Sequence edits in a nanobody designed against YvdQ

The target is the uncharacterized Bacillus subtilis protein YvdQ: MGILSGNPQDEPMHYGEVFGLWSYVMAGNKMVGNYQMLLNHVGDDDLKKLLRESIEKCQDEIKQVSTILKENGVALPPASPEPPTADLNDIPPGARFLDPDVAASAAAENAAGLVTCSKMMGQSIREDIAMMFGQFHMSKAATGAKYLRLLKNKGWLIPPPLHLQKHHEA

The starting nanobody, numbered sequentially along the chain, is: EVQLLESGGGLVQPGGSLRLSCAASGFAFSEDVMSWVRQAPGKGPEWVSAIWPKTGSTDYADSVKGRFTISRDNSKNTLYLQMNSLRAEDTAVYYCAKRGPAAGLGFYYRGQGTLVTVSS

Modelled complex:
């Protein structure tokens, strides 16, 4: 009863929470850097906008998780400095990532994030940590919907085989 | 001290429009995610919309998409909710909200709220 009082800021984290939070920041730092670099490769303005929104949301999540880690005396994982910008037209052919592949990669990364948030919600016993990942999960669902809409609108979506009553595909 | 003061509620006919405002103080409004939450009579709170500070990215509950628009004016520390094509089911007390003090908890600071009634 004492150390699990129901007052979240008064409760210690268990080891799964500590490692889960630390790992979330580490993965988030990597994702931010990767997306910042991928912005140099993207020509489509709608995709650029969605990537910038994804970066902002991830940075906000990292800030929130890092606050908990610091309050509990846990050292933060390292983050890399923001990569320099570059003109898309200066990237050699064959070295440039294409917009459909960037969009699909970002959508897949967001989907993996949904799984991570659900896992953290289920394993956390501090109610503030569980609720925080619930909010992250809802935000990632909204972002995922935006990537799906973008992929469909641009004709970039490669769906799995569709369940149809008749064969319509070539 | 975080202070949030909602205004702009009232009685409106179905299909009508209202614009809600939220005056904010006591925190770095321009650096924070802001939200609207509503609570209909006899029901639990329902998240409505959020807006991110840097990109202006917005998210909406499915029940209000296409009808409501969240916006912010960082120079005035003011959050807005434009509500169009209002329906009876939009009747609720509307709150602007920011996340609670410890590490992005699900707990929110919110104001006293402003009542929106959609009725013939």
């Amino acid at each position: 009863m004492g150390i699990l009082s129901g007052n979240p800021q008064d409760e210690p984290m268990h080891y799964g929470e500590v490692f889960g939070l630390w790992s979330y920041v580490m993965a988030g730092n990597k994702m931010v850097g990767n997306y910042q670099m991928l912005l140099n490769h993207v020509g489509d303005d709608d995709l650029k906008k969605l990537l910038r929104e994804s970066i902002e949301k991830c940075q906000d999540e990292i800030k929130q998780v890092s606050t908990i880690l610091k309050e509990n005396g846990v050292a933060l994982p390292p983050a890399s400095p923001e990569p320099p910008t570059a003109d898309l037209n200066d990237i050699p052919p064959g070295a440039r990532f294409l917009d459909p592949d960037v969009a699909a990669s970002a959508a897949a990364e967001n989907a993996a994030g949904l799984v991570t948030c659900s896992k953290m919600m289920g394993q956390s016993i501090r109610e503030d940590i569980a609720m925080m990942f619930g909010q992250f999960h809802m935000s990632k669902a909204a972002t995922g919907a935006k990537y799906l809409r973008l992929l469909k609108n641009k004709g970039w979506l490669i769906p799995p085989p569709l369940h149809l009553q008749k064969h319509h595909e070539a | 001290e975080v202070q949030l003061l909602e205004s702009g509620g009232g009685l409106v006919q179905p299909g009508g429009s209202l614009r809600l405002s939220c005056a904010a103080s006591g925190f770095a409004f321009s650096e924070d995610v802001m939200s609207w939450v509503r609570q209909a009579p006899g029901k639990g709170p329902e998240w409505v919309s959020a807006i991110w500070p840097k990109t202006g990215s917005t998210d909406y509950a499915d029940s209000v998409k296409g009808r409501f628009t969240i916006s912010r004016d960082n120079s005035k520390n003011t959050l807005y909710l434009q509500m169009n094509s209002l329906r009876a089911e939009d009747t609720a007390v509307y709150y602007c909200a920011k996340r609670g003090p410890a590490a992005g908890l699900g707990f929110y600071y919110r104001g006293q709220g402003t009542l929106v009634t959609v009725s013939s």

All structures and binding effects here are predicted by computation, and none is measured.

For K54A+T55R+R99H, the model expects binding to fall relative to the starting design, which remains the incumbent. The edits lie in CDR2 and CDR3, but neither design is placed reliably on the target, so contacts cannot explain the drop.

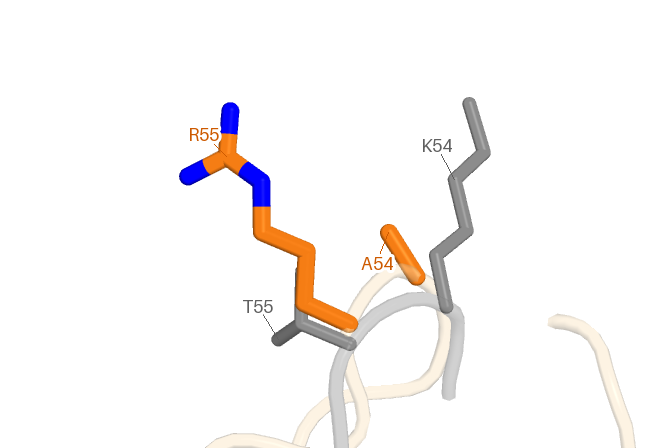
T55R and K54A with the old binder overlaid on the new pose, old side chains in gray, new in orange, and no target residue (otherwise blue) near enough to draw. Dashes in these pictures mark polar contacts in a single prediction; the discussion ignores those that don't recur across predictions.

Predicted binding after Y108F is worse than that of the incumbent. The edit removes a hydroxyl from CDR3, but the binding mode is still unresolved and the cause is unclear.

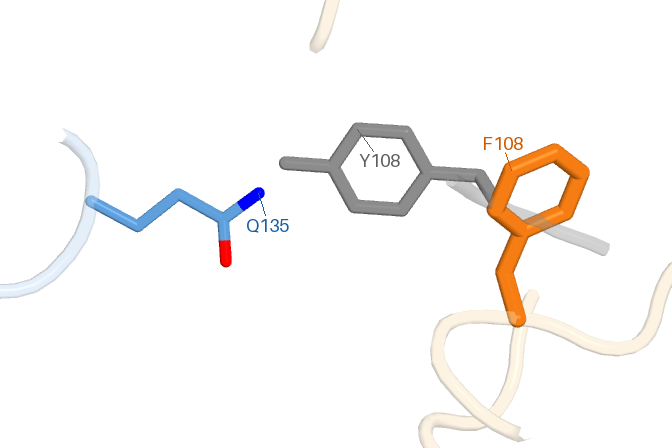
Y108F with target Gln135.

With L105P, the modelled complex seems more tightly bound, and this variant becomes the incumbent. A defined pose emerges, with CDR3 Pro105 resting against target Asp128, Met131, Met132 and Gln135. Proline may help by restricting the loop while offering a nonpolar ring to the methionines.

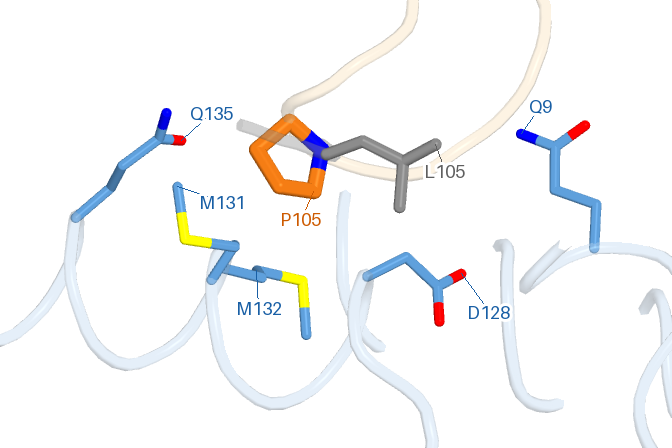
L105P with target Asp128, Met131, Met132 and Gln135.

Introducing V33Y+P53K+S57E is predicted to lower binding sharply, and the pose becomes uncertain. In the incumbent, Val33 and Pro53 graze target Asp60 and Glu56, respectively, while Ser57 hydrogen-bonds to target Glu53, Lys57 and Lys146. The larger replacements may crowd this helical surface, though their effects cannot be separated.

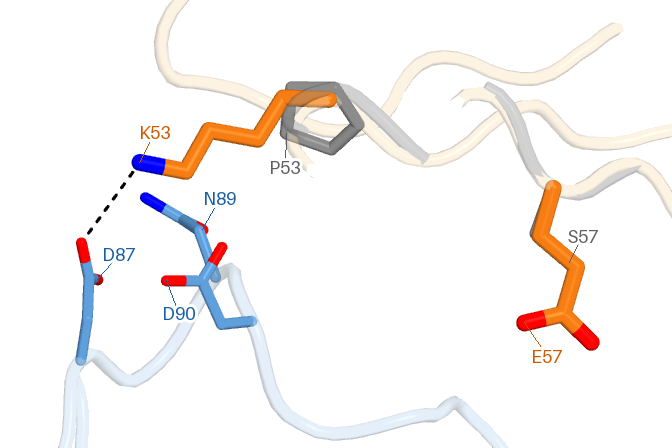
P53K and S57E, old binder overlaid on the new pose, with target Asp87, Asn89 and Asp90.

K54D yields a binder expected to grip the target far less firmly than the incumbent. Binder Lys54 lies against target Glu56 and forms a backbone hydrogen bond with it, whereas the variant has no dependable placement. Repulsion between the new aspartate and that glutamate is a plausible cause.

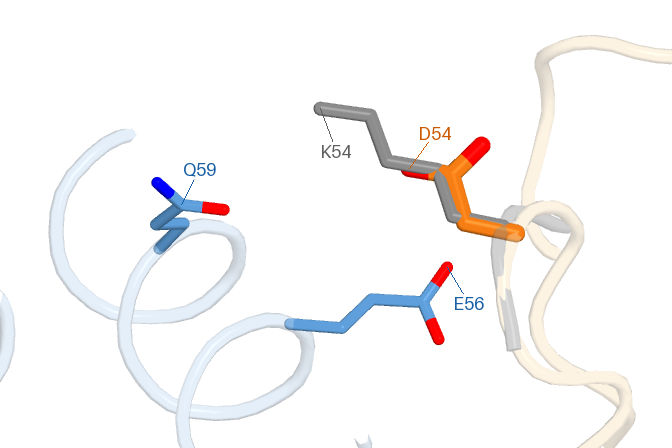
K54D with target Glu56 and Gln59.

For W52Y, the model expects binding to rise greatly, and the edit is carried forward. CDR2 Trp52 contacts target Glu56 and Lys57, and tyrosine also reaches Asp60, perhaps because its smaller, hydroxyl-bearing ring fits this charged patch better. The pose shifts, bringing framework Trp47 against target Gln135 and Met138 and letting binder Asp59 hydrogen-bond to target Ser139. Binder Ser57 loses its hydrogen bond to target Glu53, and binder Thr58 and Asp59 give up their bonds to target Lys146.

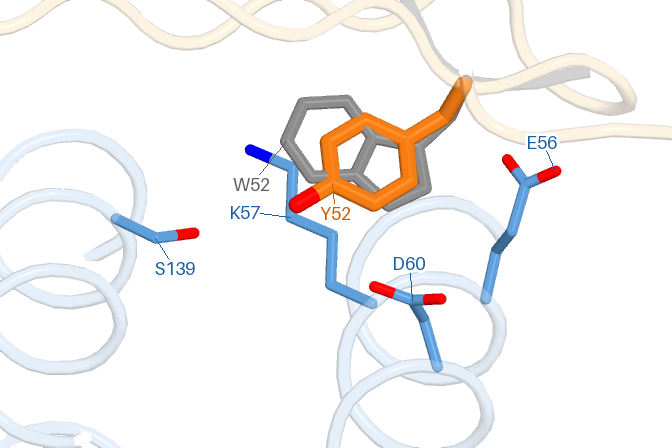
W52Y with target Glu56, Lys57, Asp60 and Ser139.

Computed binding after A97V+R99K+F107V is worse than that of the incumbent. Binder Lys99 retains arginine's salt bridge to target Asp60. In a shifted pose, binder Val97 gains contact with target Ile3, while position 107 trades Ile3 for target Pro8 and Thr67. The framework also gains contacts, so the decline has no evident structural explanation.

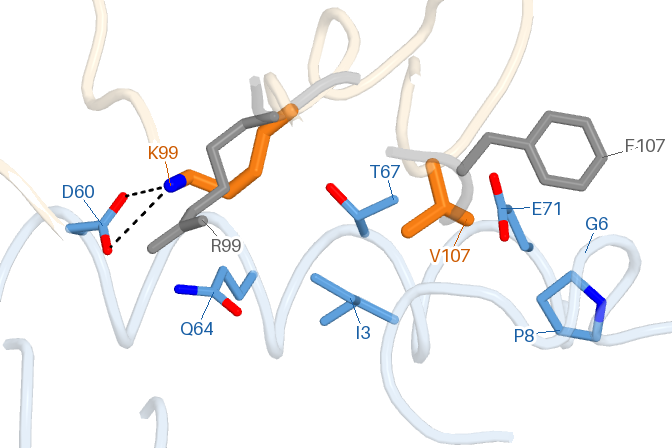
F107V and R99K with target Ile3, Pro8, Asp60, Gln64 and Thr67.

With Y52K+K54R+A103D, the modelled complex seems much more loosely bound and lacks a well-defined arrangement. Removing the binder's Tyr52 ring from target Glu56, Lys57 and Asp60 may be the main cost, since binder Ala103 only brushes target Lys70, but the variant isolates no edit.

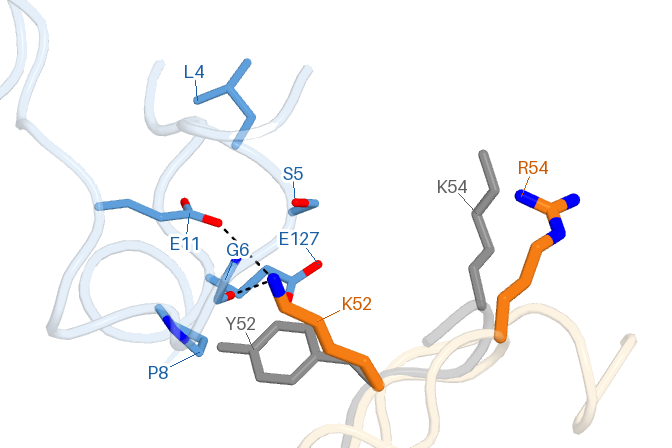
Y52K and K54R, old binder overlaid on the new pose, with target Leu4, Pro8, Glu11 and Glu127.

Introducing the reversion P105L is predicted to leave binding about the same, and the incumbent stays. Binder Pro105 now only skims target Thr67 and Glu71, whereas leucine meets target Met131 in a shifted pose that adds contacts for binder Ala103 and Phe107. Proline's earlier advantage apparently fades once Tyr52 is present.

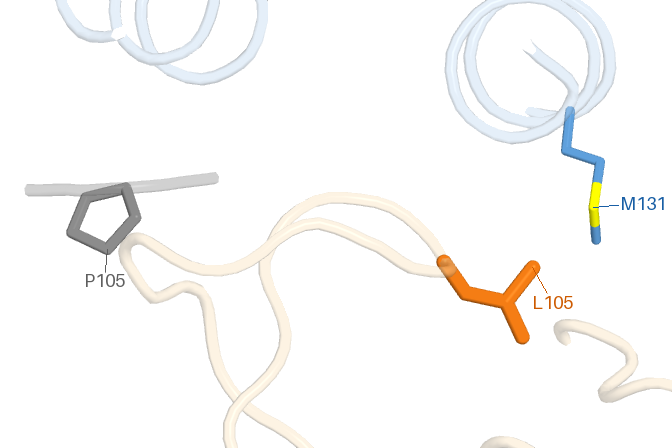
P105L, old binder overlaid on the new pose, with target Met131.

T58A+P105L+Y108F yields a binder expected to grip the target less firmly than the incumbent. Binder position 58 stays marginal, and Leu105 gains contacts with target Gln9, Asp128 and Met131, but Phe108 lacks tyrosine's hydrogen bond to target Gln64. As the pose moves, binder Trp47 leaves target Gln135 and Met138, and binder Ser57 loses its hydrogen bond to target Lys57. These losses may outweigh the CDR3 gains.

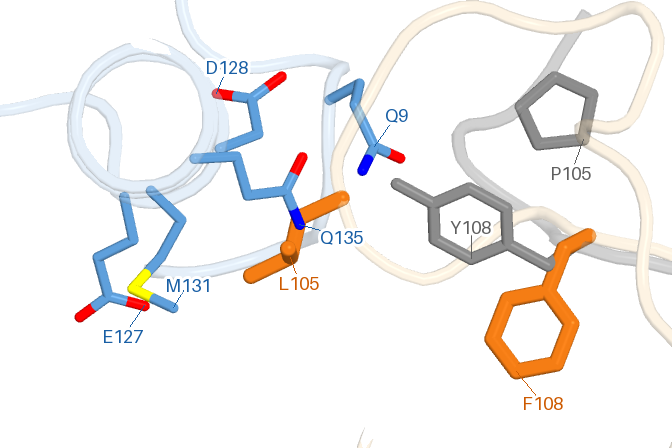
P105L and Y108F, old binder overlaid on the new pose, with target Gln9, Asp128, Met131 and Gln135.

For Y108W, the model expects binding to hold, and the incumbent is retained. Tryptophan forfeits the hydrogen bond to target Gln64 and finds no lasting partner, while binder Pro105 shifts onto target Met132. That hydrogen bond therefore appears dispensable.

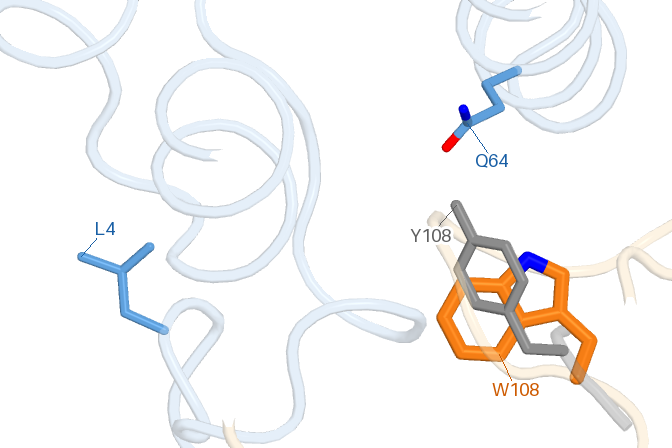
Y108W with target Leu4 and Gln64.

Predicted binding after K54R+Y108V+Y109N is slightly better than that of the incumbent, which this variant replaces. In an adjusted pose, binder Arg54 keeps lysine's contacts with target Glu56 and adds a hydrogen bond to target Gln59. Binder Val108 loses the bond to target Gln64, and position 109 has no persistent contact before or after. The small gain cannot be assigned to one edit.

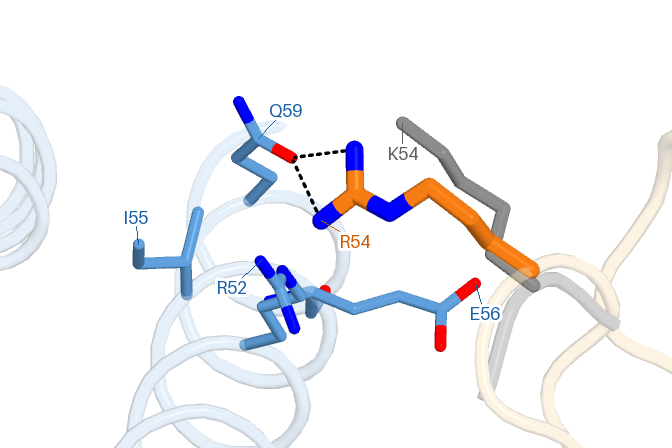
K54R with target Arg52, Ile55, Glu56 and Gln59.

With G104R, the modelled complex seems about as tightly bound, and the edit is not kept. Binder Gly104 has no stable contact, whereas arginine touches target Gln9 and Ile68 and forms salt bridges with target Glu71 and Asp128. Repulsion from nearby target Arg126, along with the cost of stripping water from the charges, may cancel the benefit.

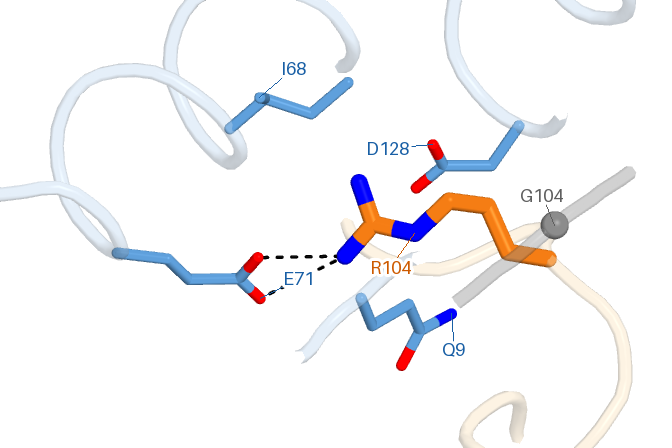
G104R with target Gln9, Ile68, Glu71 and Asp128.

Introducing the reversion R54K is predicted to leave binding intact, and the incumbent keeps Arg54. Lysine preserves the contacts with target Glu56 but loses the bond to target Gln59, while CDR3 picks up contacts as the pose shifts. Arginine alone is thus unlikely to explain the earlier slight gain.

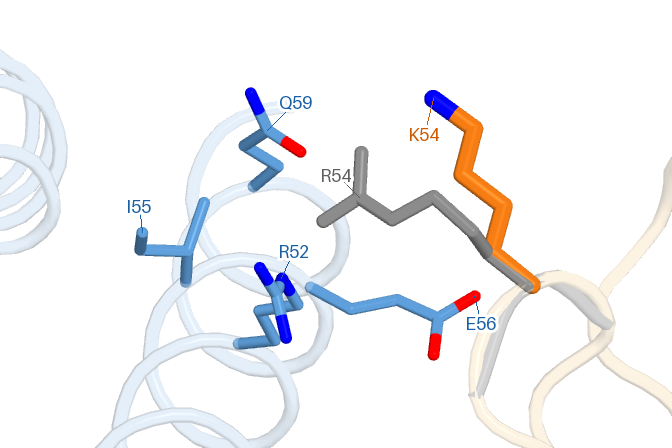
R54K with target Arg52, Ile55, Glu56 and Gln59.

D59N+G104N+P105K yields a binder expected to grip the target far less firmly than the incumbent. Binder Asn59 still hydrogen-bonds to target Ser139, but aspartate's salt bridge with target Lys57 becomes a hydrogen bond. Binder positions 104 and 105, previously free, reach target Asp128 and Gln9, respectively, while Val33 leaves target Asp60 and Arg54 loses its bond to target Gln59. The missing salt bridge is a plausible contributor, though it is not tested alone.

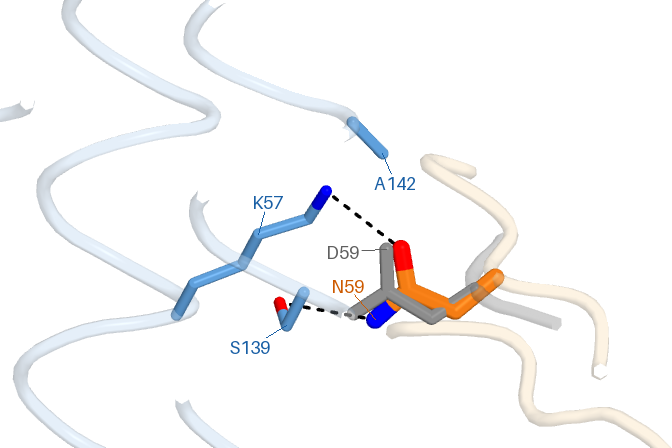
D59N with target Lys57, Ser139 and Ala142.

For Y52W+P53K+D59N, the model expects binding to fall steeply and can no longer position the nanobody with confidence. The variant undoes the favorable Tyr52 edit, replaces a proline that may shape CDR2, and removes the charge paired with target Lys57. Any of these could contribute.

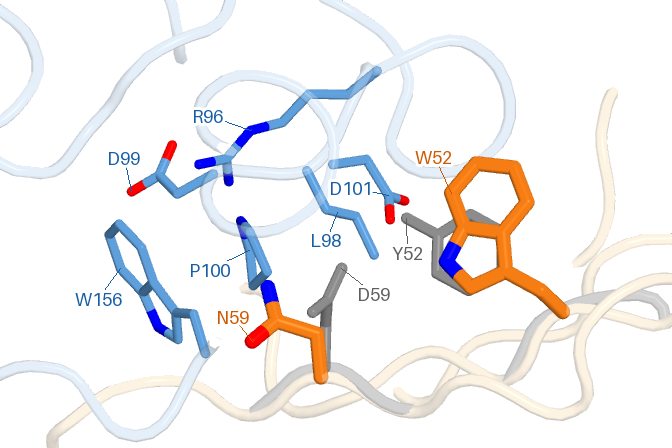
Y52W and D59N, old binder overlaid on the new pose, with target Arg96, Asp99, Asp101 and Trp156.

Computed binding after V33H+P53Y+G104N is far worse than that of the incumbent, and no reliable pose remains. In the incumbent, Val33 sits against target Asp60, Pro53 lightly contacts target Glu56, and Gly104 is unengaged. Bulky rings at 33 and 53 may obstruct the approach to the helix, although losing the flexible glycine could also matter.

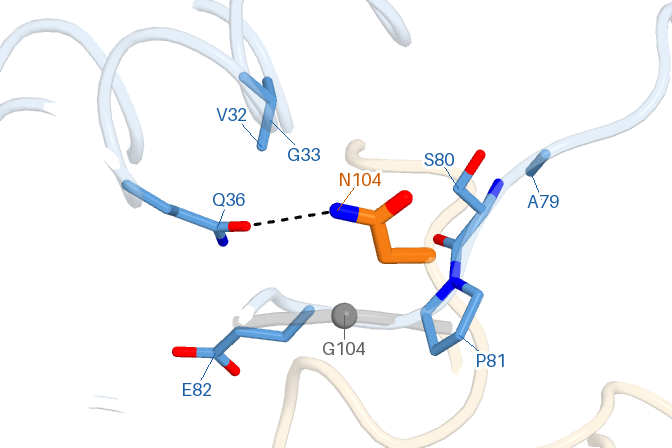
G104N, old binder overlaid on the new pose, with target Val32, Gln36, Ser80 and Glu82.

The best design overall carries W52Y+K54R+L105P+Y108V+Y109N and is predicted to bind far better than the start, with moderate confidence in its modelled interface. Its sequence is: EVQLLESGGGLVQPGGSLRLSCAASGFAFSEDVMSWVRQAPGKGPEWVSAIYPRTGSTDYADSVKGRFTISRDNSKNTLYLQMNSLRAEDTAVYYCAKRGPAAGPGFVNRGQGTLVTVSS

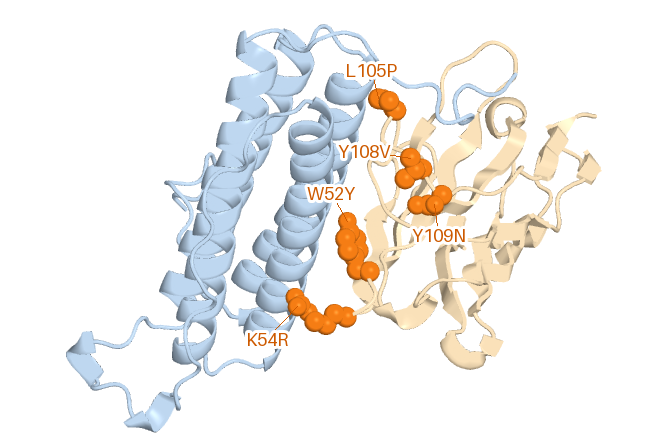
The final complex, with the target in pale blue, the binder in pale orange and side chains that differ from the start as orange spheres.

The predictions favor a binder whose CDR2 is seated on the charged target helix bearing Glu53, Glu56, Lys57 and Asp60. Tyrosine at binder position 52 has the clearest support. Position 54 accepts lysine or arginine beside target Glu56, and an acidic side chain at 59 appears to suit target Lys57 and Ser139. Other preferences rest mainly on modelled contacts: the binder's small, polar Thr55 and Ser57 hydrogen-bond to the same helix, its compact Val33 and basic Arg99 meet target Asp60, and its aromatic Trp47 covers target Gln135 and Met138.

CDR3 is more permissive at positions 104, 105 and 108 once Tyr52 is in place, and extra contacts there need not improve predicted binding. The predictions argue against aspartate at binder position 54 and tryptophan at 52. On the weaker evidence of combined edits, they also discourage lysine at 52, larger side chains at 33, 53 and 57, and loss of the negative charge at 59.